# Designing a binder for the ribosomal protein bL9

One histidine on this target, in a loop beside a long helix, is a good place to begin. The target is bL9, a protein of the large ribosomal subunit, here from Candidatus Magasanikbacteria. The binder is a 94-residue minibinder. All structures and binding outcomes below are computed; none has been measured.

Target sequence: MKIILLQDVKKIGMKGEIKEVSDGHARNFLLPQNLAILATPKAVENFKKQMEAARQTAEKDLQATQNLASRLDGEEVRLKAKASKDGKLFGGISAAQIVAALNKKGFIILKNQIVIFEPIKTIGEHRVSVQLAHGLETEITILIDGE

Starting binder sequence: ERERERRRAFRFLARFFNFLRRYLRALDYLERERRGSGGDADAFIFLDPDLYIAYLSAKSQMRRLEKRYRGEPGFAEASRLYERFVRKYERVFQ

Modelled complex:
């Protein structure tokens, strides 16, 4: 019996695969639990159309994310912070401060997208990462001026 | 400062490396299944768009990493894994 998997099923296959399985396995396990549907010509055609539509939507989203990554790449963001005379900040720079500065430049970025690998505790130039969708990631430069 | 740059590059490259490895396991499985089906077109109607998108995203991210990190430790390793990922994807789906 040919079935289309509606989700990953351990030892059977991955979501979206067409598999030949025993009639008993399909009738007693996969079909009753909505883990699969029969791979009729109509079901196959309908599933194909659904996946193509989902693919096109994801492509548009990826393209928008790539454009955002391009605009962010190498972006410089200036922040002012109170520092000692030897250039040490009294407090570190938070992701929230970076987001606020990015938002003022017209970038819509969330706090959890900012990756500060090492604490920013001095004036000067620092780099942080911005995590984007689809595994895309870019770097921006943070310029800390003492006040 | 030079050491800090190397650590950032390594972390960046490591995240990309792990991204590729996650999808390589899925591709290894699918390659075996496609060969076992004898190339039946109906055997693999359509994979989760995530894998297709990962393929396109990996190409985009690799161009960015090459521009910024080509000379850094770990880049060659990530590049080799990327080439393996791309070849395997194309073998499965082309």
């Amino acid at each position: 019996m040919k079935i289309i998997l509606l989700q990953d099923v351990k030892k059977i296959g991955m979501k979206g695969e067409i598999k030949e399985v025993s009639d008993g396995h399909a009738r007693n396990f996969l079909l009753p639990q909505n883990l699969a549907i029969l791979a009729t010509p109509k079901a196959v055609e309908n599933f194909k159309k659904q996946m193509e539509a989902a693919r096109q939507t994801a492509e548009k989203d990826l393209q928008a994310t790539q454009n955002l990554a391009s605009r962010l790449d190498g972006e410089e963001v200036r922040l002012k912070a109170k520092a000692s005379k030897d250039g040490k900040l009294f407090g570190g720079i938070s992701a929230a401060q970076i987001v606020a500065a990015l938002n003022k430049k017209g970038f819509i970025i969330l706090k959890n997208q900012i990756v500060i690998f090492e604490p920013i505790k001095t004036i000067g130039e620092h780099r942080v990462s911005v995590q984007l969708a689809h595994g895309l990631e870019t770097e921006i430069t943070i310029l800390i001026d003492g006040e | 400062e030079r050491e800090r740059e190397r650590r950032r590059a390594f972390r960046f490259l490591a995240r990309f490396f792990n991204f590729l490895r996650r999808y390589l396991r899925a591709l290894d499985y699918l390659e075996r299944e496609r060969r076992g089906s004898g190339g039946d077109a109906d055997a693999f109607i359509f994979l989760d768009p995530d894998l297709y998108i990962a393929y396109l995203s990996a190409k985009s991210q690799m161009r960015r990493l090459e521009k910024r990190y080509r000379g850094e430790p770990g880049f060659a390793e990530a590049s080799r894994l990327y080439e393996r990922f791309v070849r395997k994807y194309e073998r499965v789906f082309q």

The histidine is His134. In the starting model, the binder's Phe19, Ile53 and Ser57 all touch it. Ile53 also reaches the target's long helix at Ala58, Glu59 and Leu62, so it spans two surfaces. Binder helix 2 runs along that long helix, while helix 1 covers strands and loops rich in charge. Each mutant below is compared with the current lead, the best design so far.

## The strand by Leu136 and the charged edge

Problem: A43L and Q61H are made together in helix 2. Ala43 pairs backbone to backbone with target Ile18. Gln61 lies on Leu136, and its side chain hydrogen-bonds to the backbone of Glu137. Does the mutant gain or lose predicted affinity?

Solution: It loses affinity, by a large predicted margin, so the lead stays. His61 now bonds to the backbone of Gly135 and Leu136 instead, and Leu43 makes only slight contact. Perhaps the shorter, ring-shaped histidine replaces glutamine poorly, but the pair leaves the blame unassigned.

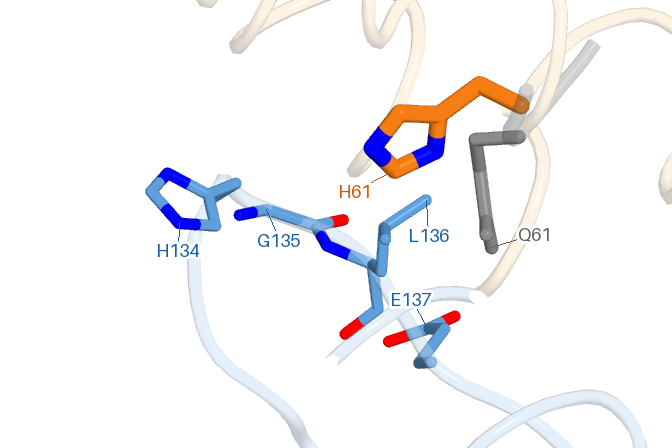
Close-up of Q61H near target His134, Gly135, Leu136 and Glu137, with the old side chain gray, the new one orange and the target residues blue. In every panel, a dashed line is a polar contact in that particular model; only those that persist from model to model count as bonds in the text.

Problem: R64M changes a helix 2 residue that rests on target Ala69. Is the predicted effect on affinity positive, negative or null?

Solution: Null; the lead is unchanged. Met64 leaves Ala69 and lies against Thr138. One modest contact replaces another, which may be why little changes.

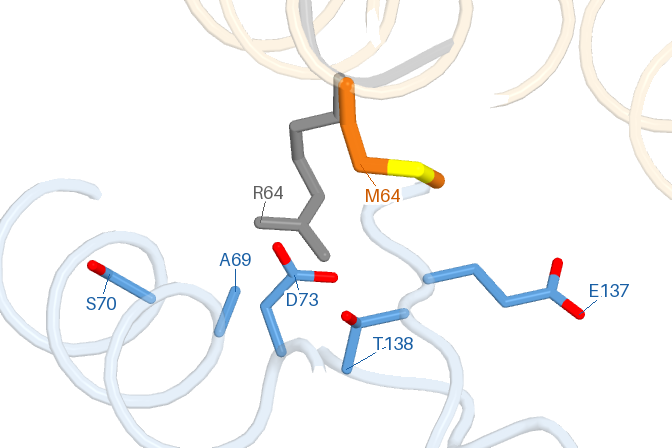
Close-up of R64M with target Ala69, Ser70, Asp73, Glu137 and Thr138.

Problem: R7P and Y69F arrive together. Arg7, in helix 1, forms a salt bridge with target Glu118; Tyr69, in helix 2, hydrogen-bonds to Glu139. Is the mutant predicted to bind better or worse than the current lead?

Solution: Neither; predicted binding looks about equal, and the lead stays. Both new residues lack a steady target contact. These polar contacts may contribute little in the model, though opposing effects could also cancel.

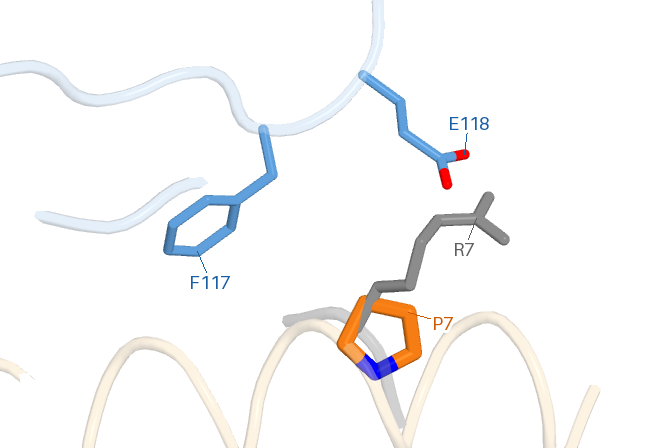
Close-up of R7P with target Phe117 and Glu118.

## Along the target's long helix

Problem: F46Q and S60F change two helix 2 positions. Phe46 packs against target Phe47 and Lys48, and Ser60 touches Gln66. Would you predict a stronger or a weaker binder?

Solution: Stronger, by a plain predicted margin. Both substitutions carry forward into a new current lead. Gln46 makes only slight contact with Gly16, while Phe60 covers both Gln66 and Leu136. The added aromatic surface is a plausible source of the gain, but the pair does not isolate it.

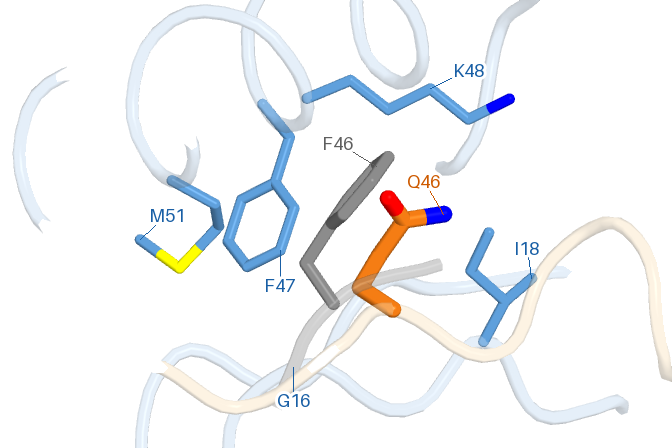
Close-up of F46Q with target Gly16, Ile18, Phe47, Lys48 and Met51.

Problem: A26L and R64L are tried on this lead. Ala26, in helix 1, touches target Met14. Arg64 now has a salt bridge with Asp73 and hydrogen bonds to Thr138 and the backbone of Glu137. Does the binder bind better, by prediction?

Solution: No, about the same, so the lead stays. Leu26 still touches Met14, and Leu64 keeps only packing against Asp73. Elsewhere, Phe60 gains contact with Ala69 while Phe19 loses His134. Such trades may balance out.

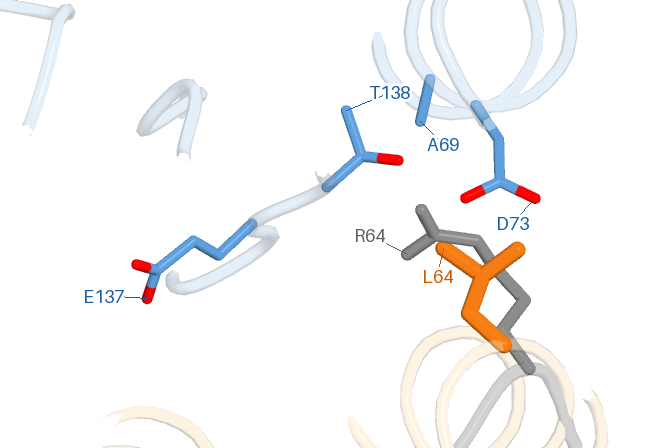
Close-up of R64L with target Ala69, Asp73, Glu137 and Thr138.

Problem: F60H, made alone, replaces the phenylalanine that covers Gln66 and Leu136. Label its predicted effect: gain, loss or neutral?

Solution: Loss, of plain size; the lead keeps Phe60. His60 still touches Gln66 but no longer Leu136. Histidine is aromatic too, but smaller and more polar, which probably suits greasy Leu136 less well.

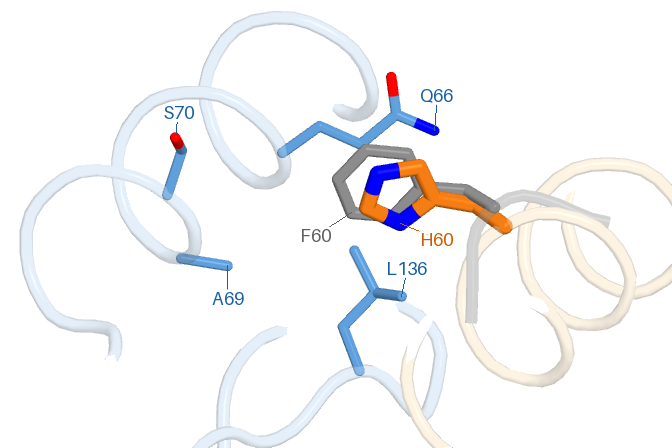
Close-up of F60H with target Gln66, Ala69, Ser70 and Leu136.

## Around His134

Problem: I53V and Q61N shorten two helix 2 side chains. Ile53 packs on target Ala58, Glu59 and His134; Gln61 packs on Leu136 and bonds to the backbone of Glu137. Does this mutant gain or lose predicted affinity?

Solution: It loses affinity, plainly, and the lead stays. Val53 no longer touches Glu59, though it reaches Leu62. Asn61 bonds to the backbone of Gly135 rather than Glu137. Lost side-chain length may be the cause, but the two effects cannot be separated.

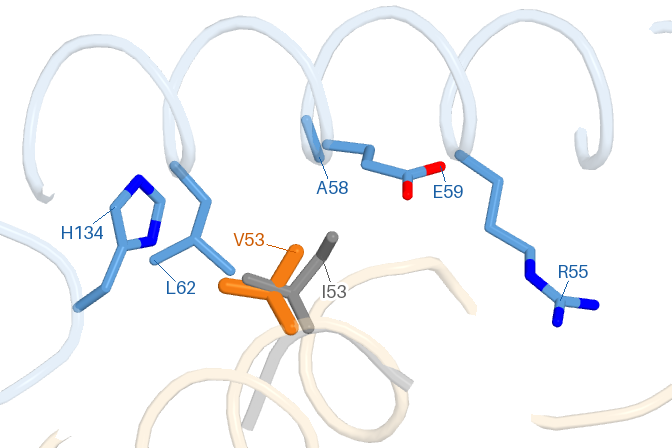
Close-up of I53V with target Arg55, Ala58, Glu59, Leu62 and His134.

Problem: R8Q and F60D are paired. Arg8, in helix 1, forms a salt bridge with target Glu139 and packs on Phe117 and Arg127. Phe60 covers Gln66 and Leu136. Is the predicted effect positive, negative or null?

Solution: Negative, and large, so neither substitution is kept. Gln8 has no steady contact, and Asp60 touches only Gln66. A small, charged aspartate is a poor match for Leu136, but losing Arg8's salt bridge may matter as well.

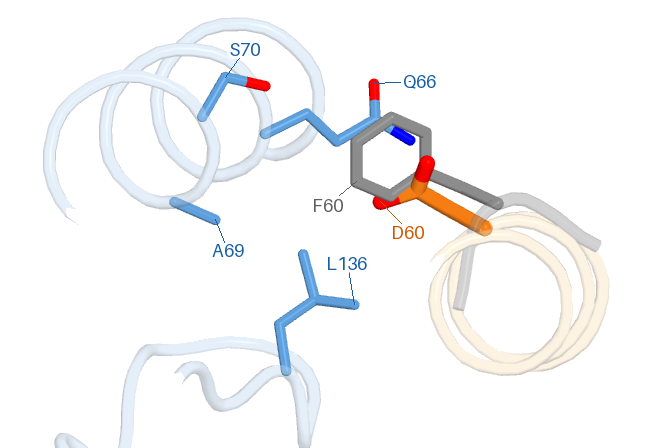
Close-up of F60D with target Gln66, Ala69, Ser70 and Leu136.

Problem: I53L, made alone, swaps Ile53 for a residue of the same size but different branching. Ile53 touches Ala58, Glu59 and His134. Is the binder predicted to be better or worse off?

Solution: Worse, by a plain margin; the lead keeps Ile53. Leu53 touches Ala58 and Leu62 but loses Glu59 and His134. Since bulk is equal, side-chain shape is the likely difference.

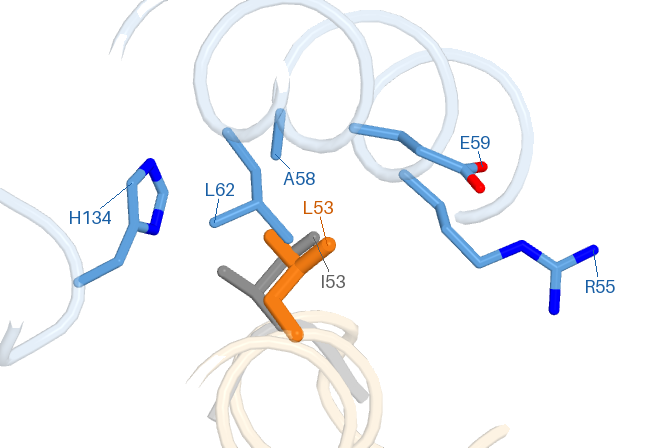
Close-up of I53L with target Arg55, Ala58, Glu59, Leu62 and His134.

## Glu137 and the Met14 loop

Problem: R15Y removes a helix 1 arginine that forms a salt bridge with target Glu137. Would the predicted binder be stronger or weaker?

Solution: Neither; it is comparable to the lead, which stays. Tyr15 spreads over Gln131, Gly135, Leu136 and Glu137, and bonds to the backbone of Leu132. Aromatic packing seems to make up for the lost charge pair.

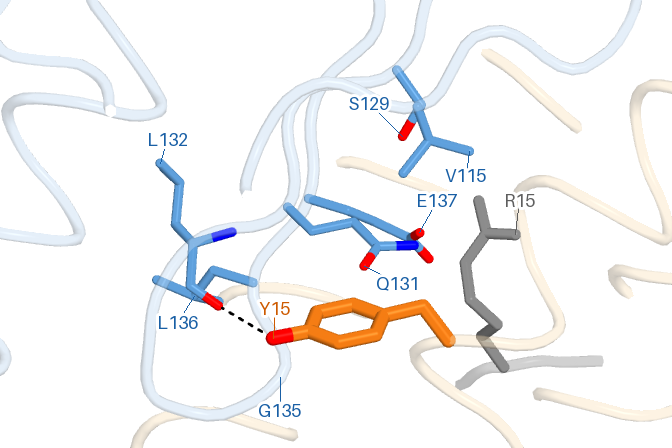
Close-up of R15Y with target Val115, Ser129, Gln131, Leu132, Gly135, Leu136 and Glu137.

Problem: Y29K and L47V come together. Tyr29, in helix 1, packs on target Gly13, Met14 and Glu17 and hydrogen-bonds to Glu17. Leu47, in helix 2, has no steady contact. Does the mutant bind better, by prediction?

Solution: No, about the same, and the lead stays. Lys29 forms a salt bridge with Asp8, and Val47 still lacks a steady contact. The new charge pair may offset the lost tyrosine contacts.

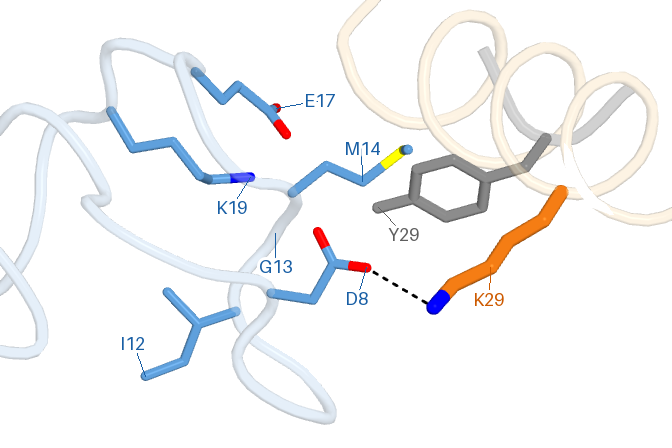
Close-up of Y29K with target Asp8, Ile12, Gly13, Met14, Glu17 and Lys19.

Problem: Q61R, made alone, puts a long, charged side chain where Gln61 packs on Leu136 and bonds to the backbone of Glu137. Gain, loss or neutral, as predicted?

Solution: Loss, and a large one; Gln61 stays in the lead. Arg61 gains a salt bridge with Glu137, so its own contacts do not explain the result. Phe19 and Ser57 both lose His134, which may mean that the bulkier residue disturbs its surroundings.

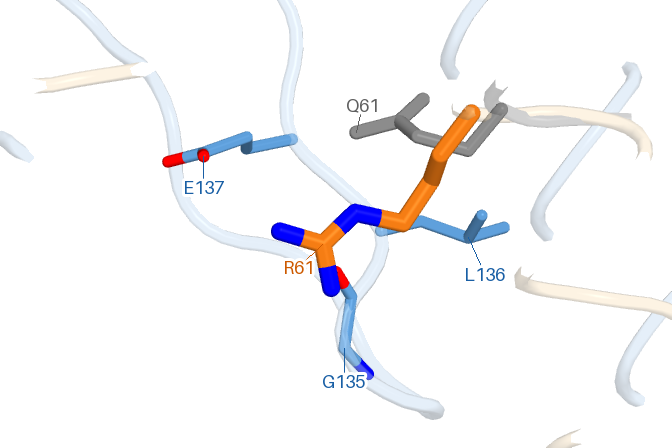
Close-up of Q61R with target Gly135, Leu136 and Glu137.

## From His134 to Asp73

Problem: S57M, made alone, replaces a small helix 2 residue that packs on His134 and hydrogen-bonds to its backbone. Does the mutant gain or lose predicted affinity?

Solution: It loses affinity, by a large predicted margin, so the lead keeps Ser57. Met57 packs on Leu62, His134 and Leu136, but methionine cannot replace serine's hydrogen bond. That loss, perhaps with the extra bulk, likely outweighs the added contact.

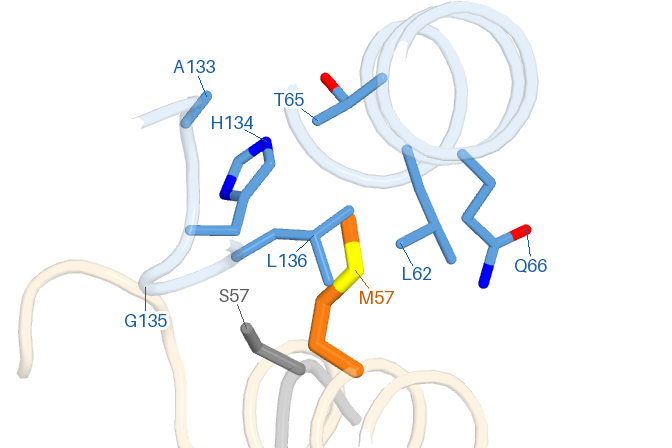
Close-up of S57M with target Leu62, Thr65, Gln66, Ala133, His134, Gly135 and Leu136.

Problem: A43L returns, now with R68Q. In this lead Ala43 has no steady contact, and Arg68, in helix 2, forms a salt bridge with target Glu139. Is the predicted effect positive, negative or null?

Solution: Null; the lead stays. Leu43 pairs backbone to backbone with Ile18, while Gln68 only grazes Asp73. The regained pairing may compensate for the lost charge contact.

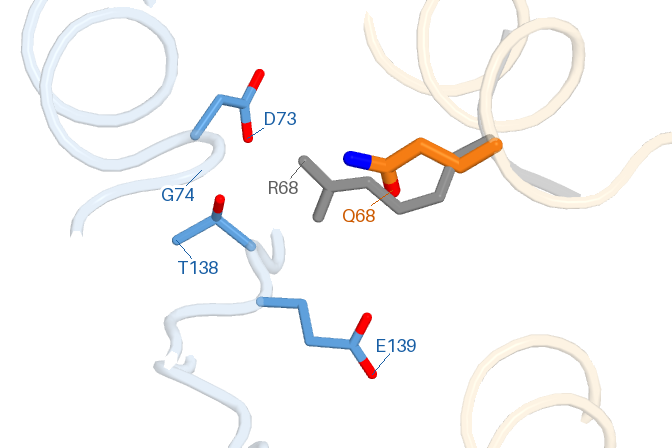
Close-up of R68Q with target Asp73, Gly74, Thr138 and Glu139.

Problem: R64N, made alone, shortens the arginine that reaches Asp73, Glu137 and Thr138. Is predicted binding better or worse than the current lead's?

Solution: Neither; it looks about equal, and the lead stays. Asn64 has no steady contact, yet Phe60 gains Ala69 and Leu56 gains Glu59. Arg64's polar contacts may therefore be worth little overall in the model.

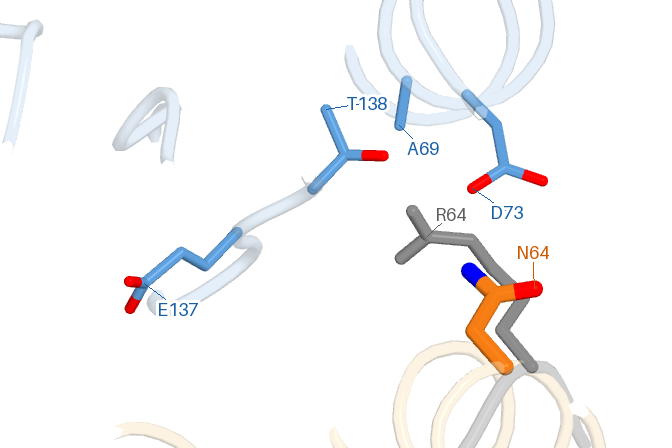
Close-up of R64N with target Ala69, Asp73, Glu137 and Thr138.

## Glu118 and Arg55

Problem: R4Y changes a helix 1 arginine that packs on target Glu118. Would the result be a stronger or weaker predicted binder?

Solution: Neither; it is comparable, and the lead stays. Tyr4 packs on Glu118 as well, so the contact is largely preserved despite the lost charge.

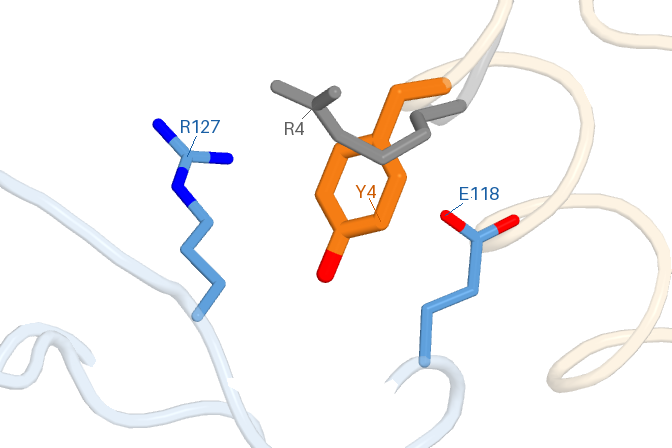
Close-up of R4Y with target Glu118 and Arg127.

Problem: P49L, made alone, changes a helix 2 proline that packs on target Arg55. Does the binder bind better, by prediction?

Solution: Yes, plainly better, and P49L joins the lead. Leu49 packs on both Ala54 and Arg55. Its larger greasy side chain probably covers the long helix more fully. Binder Asp40 and Asp42 also gain salt bridges with Lys2 and Lys48, though some Met14 contacts disappear.

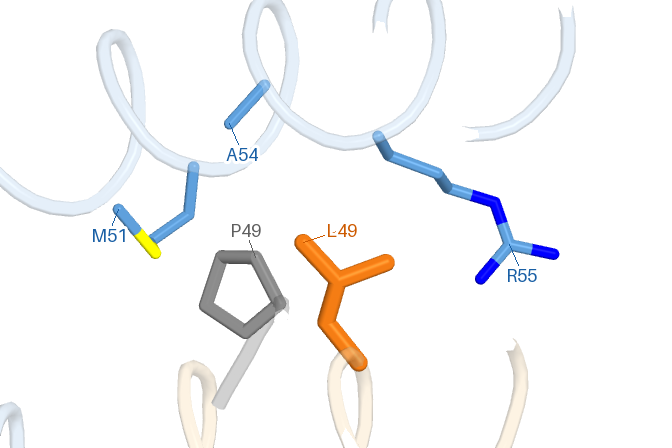
Close-up of P49L with target Met51, Ala54 and Arg55.

## What this target wants from a binder

The overall best design carries F46Q, S60F and P49L, and is predicted to bind far better than the starting design.

Final binder sequence: ERERERRRAFRFLARFFNFLRRYLRALDYLERERRGSGGDADAFIQLDLDLYIAYLSAKFQMRRLEKRYRGEPGFAEASRLYERFVRKYERVFQ

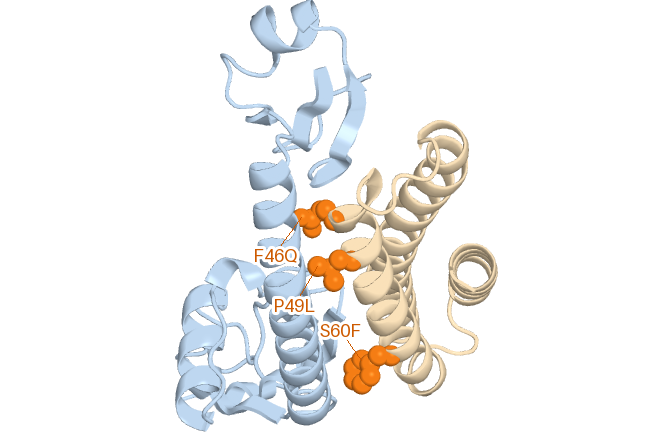
The whole final complex, with the target pale blue, the binder pale orange and the side chains that differ from the start shown as orange spheres.

The predictions favor a helix 2 that fits closely between the target's long helix and the loop at His134. Position 53 favors isoleucine: leucine alone is worse, and valine is worse in a pair. Position 57 favors small, polar serine, which bonds to the backbone of His134; bulky methionine costs a lot. Position 61 favors glutamine. Arginine alone is far worse, and histidine and asparagine also fall behind, though each came with a partner.

Greasy surface helps where the target offers it. Leucine at 49 beats proline beside Ala54 and Arg55. Phenylalanine at 60 beats histidine by Leu136, and aspartate there looks poor, although R8Q came with it. Whether S60F or F46Q drove their shared gain remains open.

The charged rim is more forgiving. Position 64 accepts methionine, leucine or asparagine, the leucine alongside A26L; position 15 accepts tyrosine, as does position 4. Positions 7, 29, 68 and 69 were changed only in pairs, so their tolerance is less certain. The predictions advise against extra bulk or charge near His134 and Leu136, even when it brings a new contact.